Scientist: The target is an archaeal PRC-barrel domain-containing protein: MVLELNVTERKDVITKDGKKIGTLIGANVDTKTWTVLTLVVEVFKEVIEDLKIKKSVLKAPKITLKTDIVSVVGDVVQLSVDIKELKDYI

The starting antibody Fv, numbered sequentially along its heavy (HC) and light (LC) chains, is: VH: EVQLVESGGGLVQPGGSLRLSCAASGFTFDDYRMHWVRQAPGKGLEWVASISLYVDSTSYADSVKGRFTISADTSKNTAYLQMNSLRAEDTAVYYCARLMLEGDVPLYYLDYWGQGTLVTVSS VL: DIQMTQSPSSLSASVGDRVTITCRASQSVSYFFAWYQQKPGKAPKLLIYSASYLQSGVPSRFSGSRSGTDFTLTISSLQPEDFATYYCQQDGSKGHRYTFGQGTKVEIK

Backbone model:
């Protein structure tokens, strides 16, 4: 079973090439192993346009990212891929 | 209730082209990601291509990159695989499958598959 | 690239036997891991997802587990309808790229 957890501190999410794409708003957790499967990121409007993400009229502009591309979680969430590669991991 | 029906397979000479279709019903097509997986006679499963309608993204196996194009027509609830420059090693049953969702969260598994369409590339 | 090595490639067993199939990833992989069952002339069917979760309608005699890069499918008491080929699948770290094991054919002894 996957549990969506919300975070209270919204950290910036930054690509390897230094592009700020949005903020961390939560995670999807496997409740059997208590393993974080994906991060939930609210993305900026310009990122939506650059990646050609289809907007839902009723949903916030958010994506899920596999944890495989998260290199560091500190004051920011640092990704191990450049922005041009990001759509391959959503 | 969920159904995926492939069509468009057949016999083609090397270097030829075919277009496969995957007609979907029983679910909201636009919410899902669609995949093509092939199986050569007597062999295992090989992932071929995927399309995400959510992020307008496509991915291909190295063995087909540059020759195959995956696409979709949301008005017809249909995914397509355009296969060009076909080779003998492309001979296989081609399955379409959809990505599993739990709510709106993708779980990277293929929960429903069509019955497949046979493509034979032979002189 | 991640390679999935499935073993054995085939096995013969009797109804009631305990059957174990193993799949090994060539390197550390994500936990998006599944098992599929395929009967002759039919499409594959999702059996187990997230390494250990049974898909709806799958009998409880099927179970899955993970230890590091080793993934195991177990059938606790083999039934006549379980004679099939089983494939493991791992979603790689890049996009929607998928890797399948070579398959394990389970035959009547």
């Amino acid at each position: 079973m996957v549990l969506e957890l919300n975070v209270t501190e919204r950290k910036d999410v930054i690509t390897k090439d230094g592009k700020k794409i949005g903020t961390l708003i939560g995670a999807n957790v496997d409740t059997k192993t208590w393993t974080v499967l994906t991060l939930v990121v609210e993305v900026f409007k310009e990122v939506i346009e650059d990646l050609k993400i289809k907007k839902s009229v009723l949903k916030a502009p958010k994506i899920t990212l596999k944890t495989d591309i998260v290199s560091v979680v500190g004051d920011v969430v640092q990704l191990s891929v450049d922005i041009k590669e990001l759509k391959d991991y959503i | 209730e969920v159904q995926l029906v492939e069509s468009g397979g057949g016999l083609v000479q090397p270097g030829g082209s075919l277009r496969l279709s995957c007609a979907a019903s029983g679910f909201t097509f636009d919410d899902y990601r669609m995949h093509w997986v092939r199986q050569a006679p007597g062999k295992g499963l090989e992932w071929v291509a995927s399309i995400s309608l959510y992020v307008d993204s496509t991915s291909y196996a190295d063995s087909v990159k540059g020759r195959f194009t995956i696409s979709a027509d949301t008005s017809k609830n249909t995914a397509y695989l355009q296969m060009n420059s076909l080779r003998a090693e492309d001979t296989a049953v081609y399955y379409c499958a959809r990505l599993m969702l739990e709510g709106d969260v993708p779980l990277y598994y293929l929960d429903y598959w069509g019955q497949g369409t046979l493509v034979t590339v032979s002189s | 690239d991640i390679q999935m090595t499935q073993s054995p490639s085939s096995l013969s067993a009797s109804v009631g036997d305990r059957v174990t199939i193993t799949c090994r990833a060539s390197q550390s992989v994500s936990y998006f891991f599944a098992w599929y069952q395929q009967k002759p002339g039919k499409a594959p069917k999702l059996l187990i997802y997230s390494a250990s979760y049974l898909q709806s309608g799958v009998p409880s005699r099927f179970s899955g587990s993970r230890s590091g890069t080793d993934f195991t499918l177990t059938i606790s008491s083999l039934q006549p309808e379980d004679f099939a080929t089983y494939y493991c699948q791992q979603d790689g770290s890049k996009g929607h790229r998928y890797t399948f094991g070579q398959g394990t054919k389970v035959e009547i002894k």

Colleague: Every structure and binding outcome here is predicted from a modelled interface, not measured.

Scientist: The first round changes LC Y to G at position 31 and D to E at position 91. Y31 rests against target T35, and D91 forms a salt bridge with target K66. What does that do to binding?

Colleague: Predicted binding is about unchanged. Glycine loses the contact, but glutamate keeps the salt bridge, suggesting either acid serves. The starting design remains the parent, our best so far.

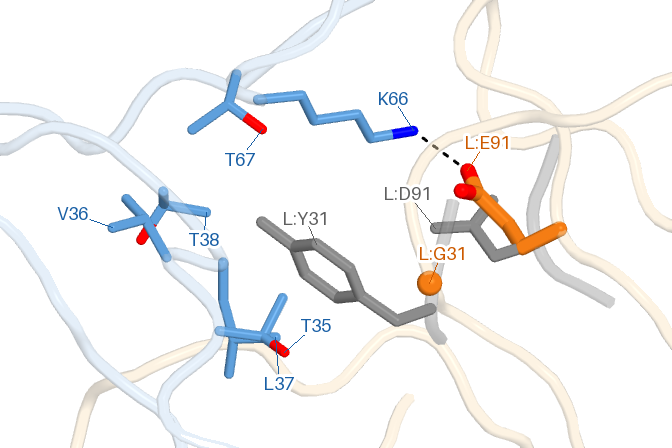
LC Y to G at position 31 and D to E at position 91, with old side chains gray, new ones orange, and target residues including T35 and K66 blue. Only one of the repeated predictions is pictured each time, with dashes for its possible hydrogen bonds; the discussion ignores those that don't recur across predictions.

Scientist: Next come HC L to E at position 99, which has no steady target contact, and LC F to W at position 32, which touches target L37. True or false: this outperforms the parent.

Colleague: False, they are predicted to tie. HC E99 makes no steady contact either, while LC W32 spreads across target L37, T38 and K66 without evident benefit.

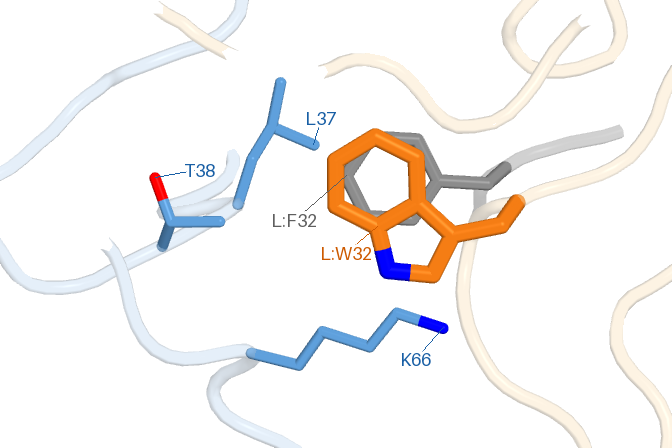
LC F to W at position 32, with target L37, T38 and K66.

Scientist: Would HC P to A at position 106 with LC Y to E at position 53 help or hurt? The proline grazes target T64; the tyrosine contacts and hydrogen-bonds to target M1, D30 and K32.

Colleague: Hurt, by prediction, and no reliable bound arrangement emerges. Putting an acid beside target D30 may be unfavorable, though either replacement could be responsible.

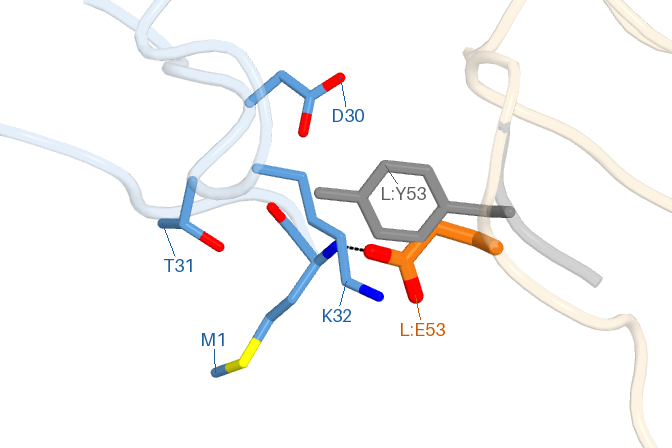
LC Y to E at position 53, with target M1, D30 and K32.

Scientist: HC D104, in CDR-H3, only brushes target K62. If I introduce D to Q at position 104, does binding go down?

Colleague: No, it is expected to hold steady. Glutamine merely grazes target K59, apparently exchanging one marginal contact for another.

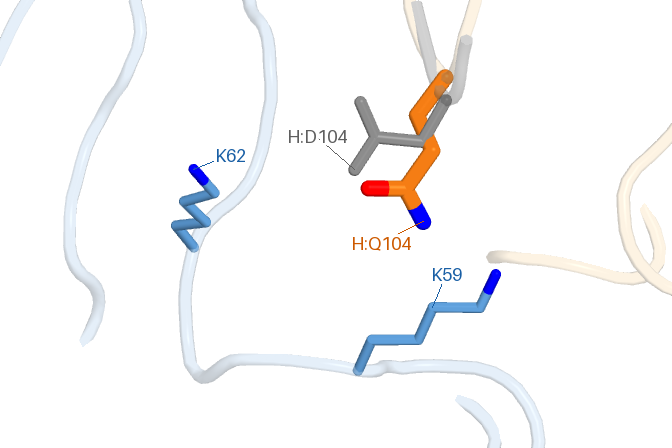
HC D to Q at position 104, with target K59 and K62.

Scientist: Take HC V to L at position 105 and LC F to M at position 32, which touch target N28 and L37 respectively. True or false: they strengthen binding.

Colleague: False; predicted binding weakens. There is no dependable structure to explain why, although both replacements alter shape while staying hydrophobic.

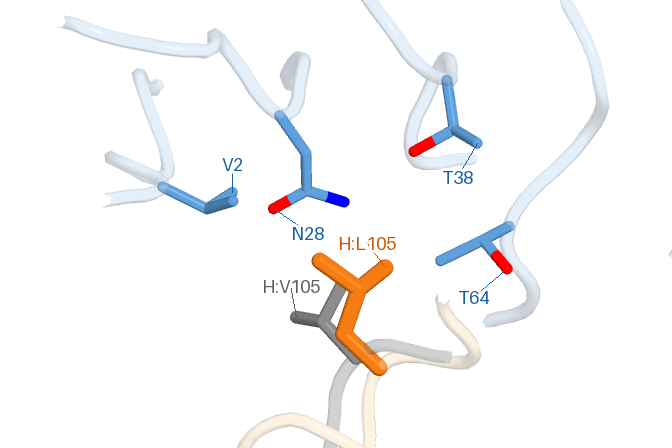
HC V to L at position 105, with target V2, N28 and T64.

Scientist: Now HC L to P at position 53 and LC G to L at position 95. The old leucine skims target K54, and the glycine backbone hydrogen-bonds to target K66 and D88. Better or worse than the parent?

Colleague: About the same, as modelled. HC P53 still skims K54, and LC L95 loses those bonds, just brushing target Y89. A new bond from HC S57 to the target K87 backbone may compensate.

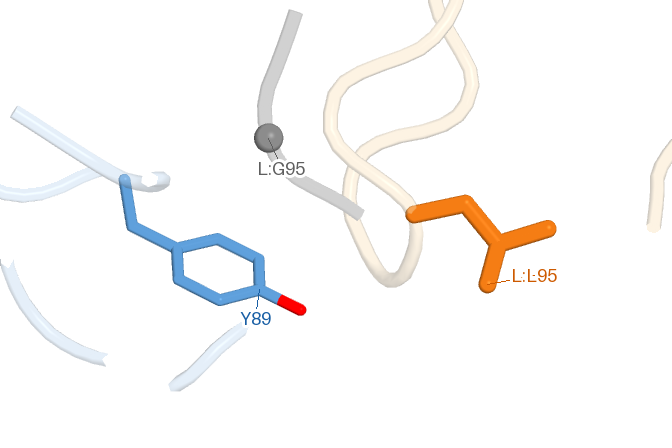
LC G to L at position 95 near target Y89, with the old binder overlaid on the new pose.

Scientist: In CDR-L1, LC Y31 and F32 lie against target T35 and L37. Explain what Y to P at position 31 with F to V at position 32 does.

Colleague: It impairs predicted binding and leaves the docking uncertain. An earlier variant tolerated losing Y31, so I suspect the rigid proline or the loss of the second ring.

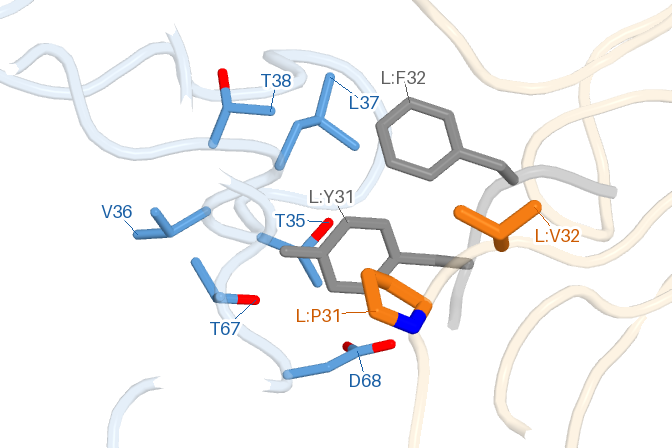
LC Y to P at position 31 and F to V at position 32, with target T35 and L37.

Scientist: Consider HC L to W at position 107, which touches target V2, and LC F to E at position 32, against target L37. True or false: this beats the parent.

Colleague: False, it is predicted to underperform, with no trustworthy placement. Tryptophan might crowd its site, or glutamate might sit poorly against hydrophobic L37.

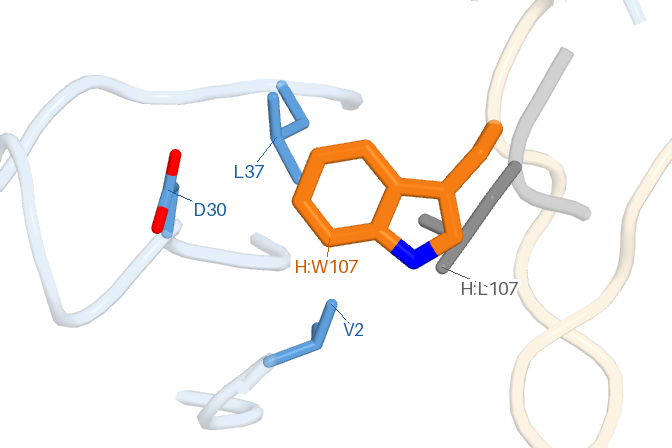
HC L to W at position 107, with target V2, D30 and L37.

Scientist: Would HC Y to N at position 54 with LC F to A at position 32 help or hurt? The tyrosine leans on target I53 and shares a backbone hydrogen bond with target K54; the phenylalanine meets target L37.

Colleague: The prediction is that they hurt. The complex is too uncertain to read, but removing two rings plausibly costs packing. The parent is still the starting design.

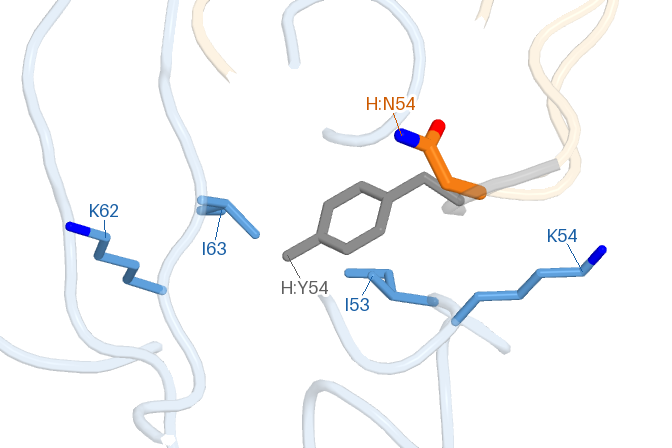
HC Y to N at position 54, with target I53 and K54.

Scientist: Back to HC D104 and its faint contact with target K62. If I introduce D to W at position 104, does binding drop?

Colleague: No, predicted binding goes up, and this becomes the parent. Tryptophan covers target V40, K62, I63 and T64. Its broad ring probably buries a strand surface that aspartate and glutamine leave open.

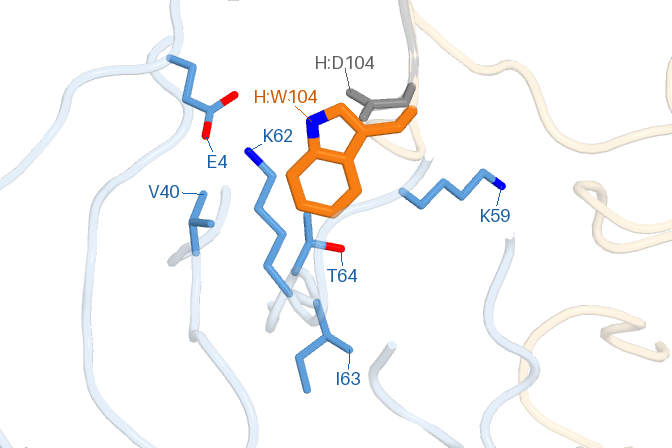
HC D to W at position 104, with target V40, K62, I63 and T64.

Scientist: HC V55, in CDR-H2, now sits against target I53, K87 and I90. True or false: V to I at position 55 strengthens binding.

Colleague: True, computed binding improves, and the replacement is kept. Isoleucine retains those contacts, and its backbone hydrogen-bonds to K87. The extra carbon may fill this largely hydrophobic site better, though nearby hydrogen bonds also rearrange.

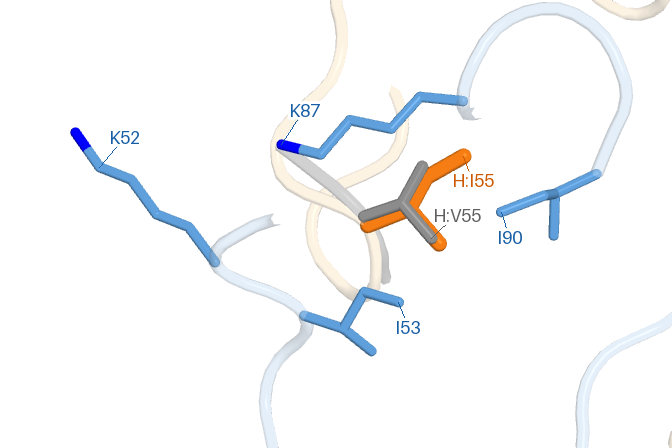
HC V to I at position 55, with target I53, K87 and I90.

Scientist: This round pairs LC F to Y at position 32 with LC S to G at position 93. F32 touches target L37, while S93 grazes target K66, D68 and Y89. Better or worse than the parent?

Colleague: Better, by prediction, so both carry forward. Y32 lies against K66 instead, and G93 still brushes D68 and Y89. A more polar ring or a more flexible CDR-L3 could help; their effects aren't separated.

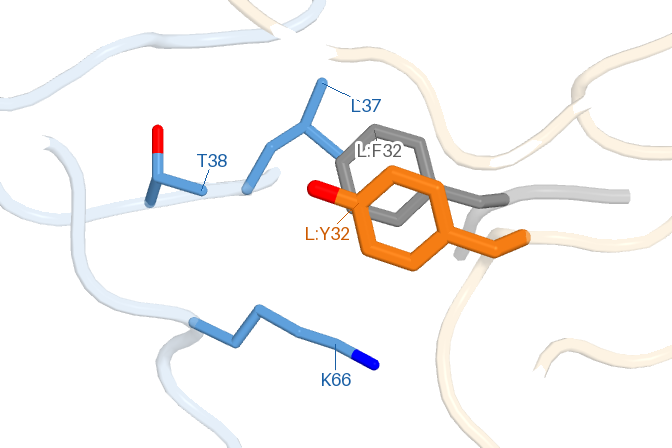
LC F to Y at position 32, with target L37, T38 and K66.

Scientist: What do HC Y to L at position 54 and Y to F at position 108 do? Y54 contacts target I53 and bonds to the target backbone at K54 and K62. Y108 contacts target K66 and bonds to the target I90 backbone.

Colleague: They greatly impair predicted binding, so the parent stays. L54 keeps the K54 bond but loses the K62 bond and trades I53 for target V57. F108 still meets K66 but loses the I90 bond, as does HC R33. The missing hydroxyls may matter, though neither replacement is isolated.

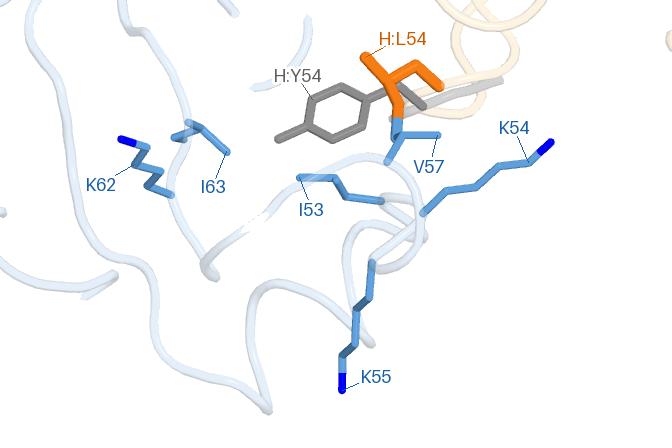
HC Y to L at position 54, with target I53, K54, V57 and K62.

Scientist: Try HC L to Y at position 53 and LC H to N at position 96. The leucine hardly reaches target K54; the histidine touches target D88 and bonds to its backbone. True or false: this outperforms the parent.

Colleague: True, it is predicted to, and both are kept. HC Y53 settles against K54, LC N96 hydrogen-bonds to D88, and LC G95 gains a backbone bond there too. The ring may suit lysine's long side chain, or the compact amide may suit aspartate.

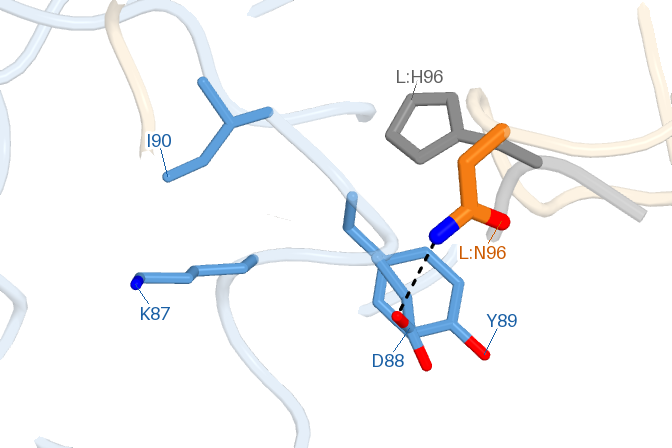
LC H to N at position 96, with target K87, D88, Y89 and I90.

Scientist: Would HC V to I at position 105 with Y to H at position 108 help or hurt? V105 touches target V2 and N28. Y108 lies against target K66 and I90, bonding to the latter's backbone.

Colleague: Hurt, as modelled. I105 retains only N28, and H108 scarcely reaches either partner. Lost packing at either site, or the lost bond, could explain it.

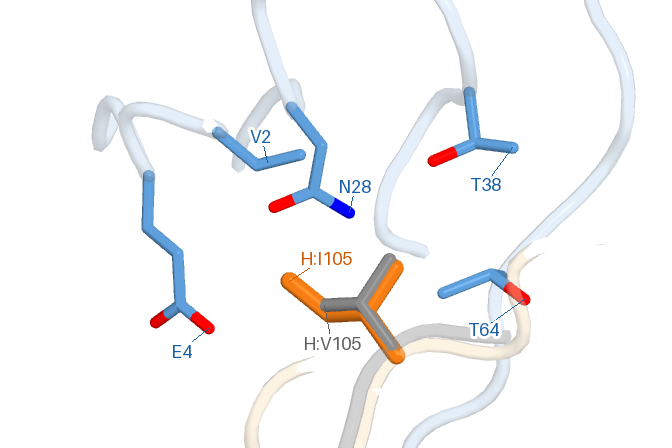
HC V to I at position 105, with target V2 and N28.

Scientist: Which design is best overall?

Colleague: The one carrying HC Y53, I55 and W104 with LC Y32, G93 and N96, predicted to bind far better than the start: VH: EVQLVESGGGLVQPGGSLRLSCAASGFTFDDYRMHWVRQAPGKGLEWVASISYYIDSTSYADSVKGRFTISADTSKNTAYLQMNSLRAEDTAVYYCARLMLEGWVPLYYLDYWGQGTLVTVSS VL: DIQMTQSPSSLSASVGDRVTITCRASQSVSYYFAWYQQKPGKAPKLLIYSASYLQSGVPSRFSGSRSGTDFTLTISSLQPEDFATYYCQQDGGKGNRYTFGQGTKVEIK

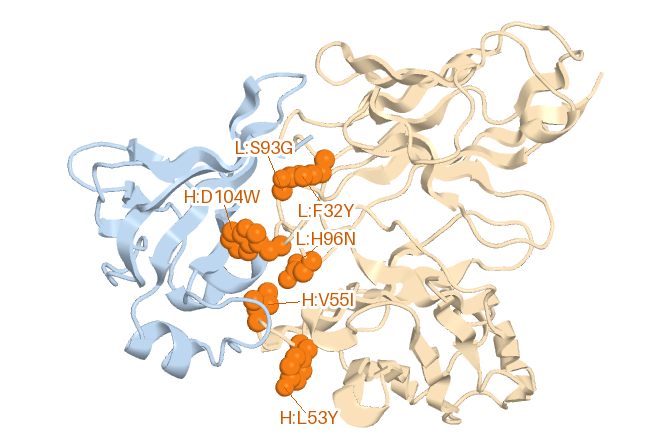
The final complex, with the target pale blue, the binder pale orange and changed side chains as orange spheres.

Scientist: So what does this target want from a binder?

Colleague: The predictions most clearly favor a large aromatic at HC 104, over target V40 and K62 to T64, and isoleucine at HC 55, near target K87 and I90. Each gain comes from a single replacement.

Paired replacements suggest tyrosines at HC 53, 54 and 108, valine at HC 105, tyrosine at LC 53 by target D30 and K32, and asparagine at LC 96 facing target D88. An acid at LC 91 maintains the salt bridge to target K66.

The predictions also argue against giving up the ring at LC 32. Every nonaromatic variant there fares worse, although each carries a second replacement, and Y32 has no steady target contact in the final model. Finally, avoid assuming that similar side chains are interchangeable: the pair that swaps HC Y54 and Y108 for purely hydrophobic residues brings the largest predicted loss.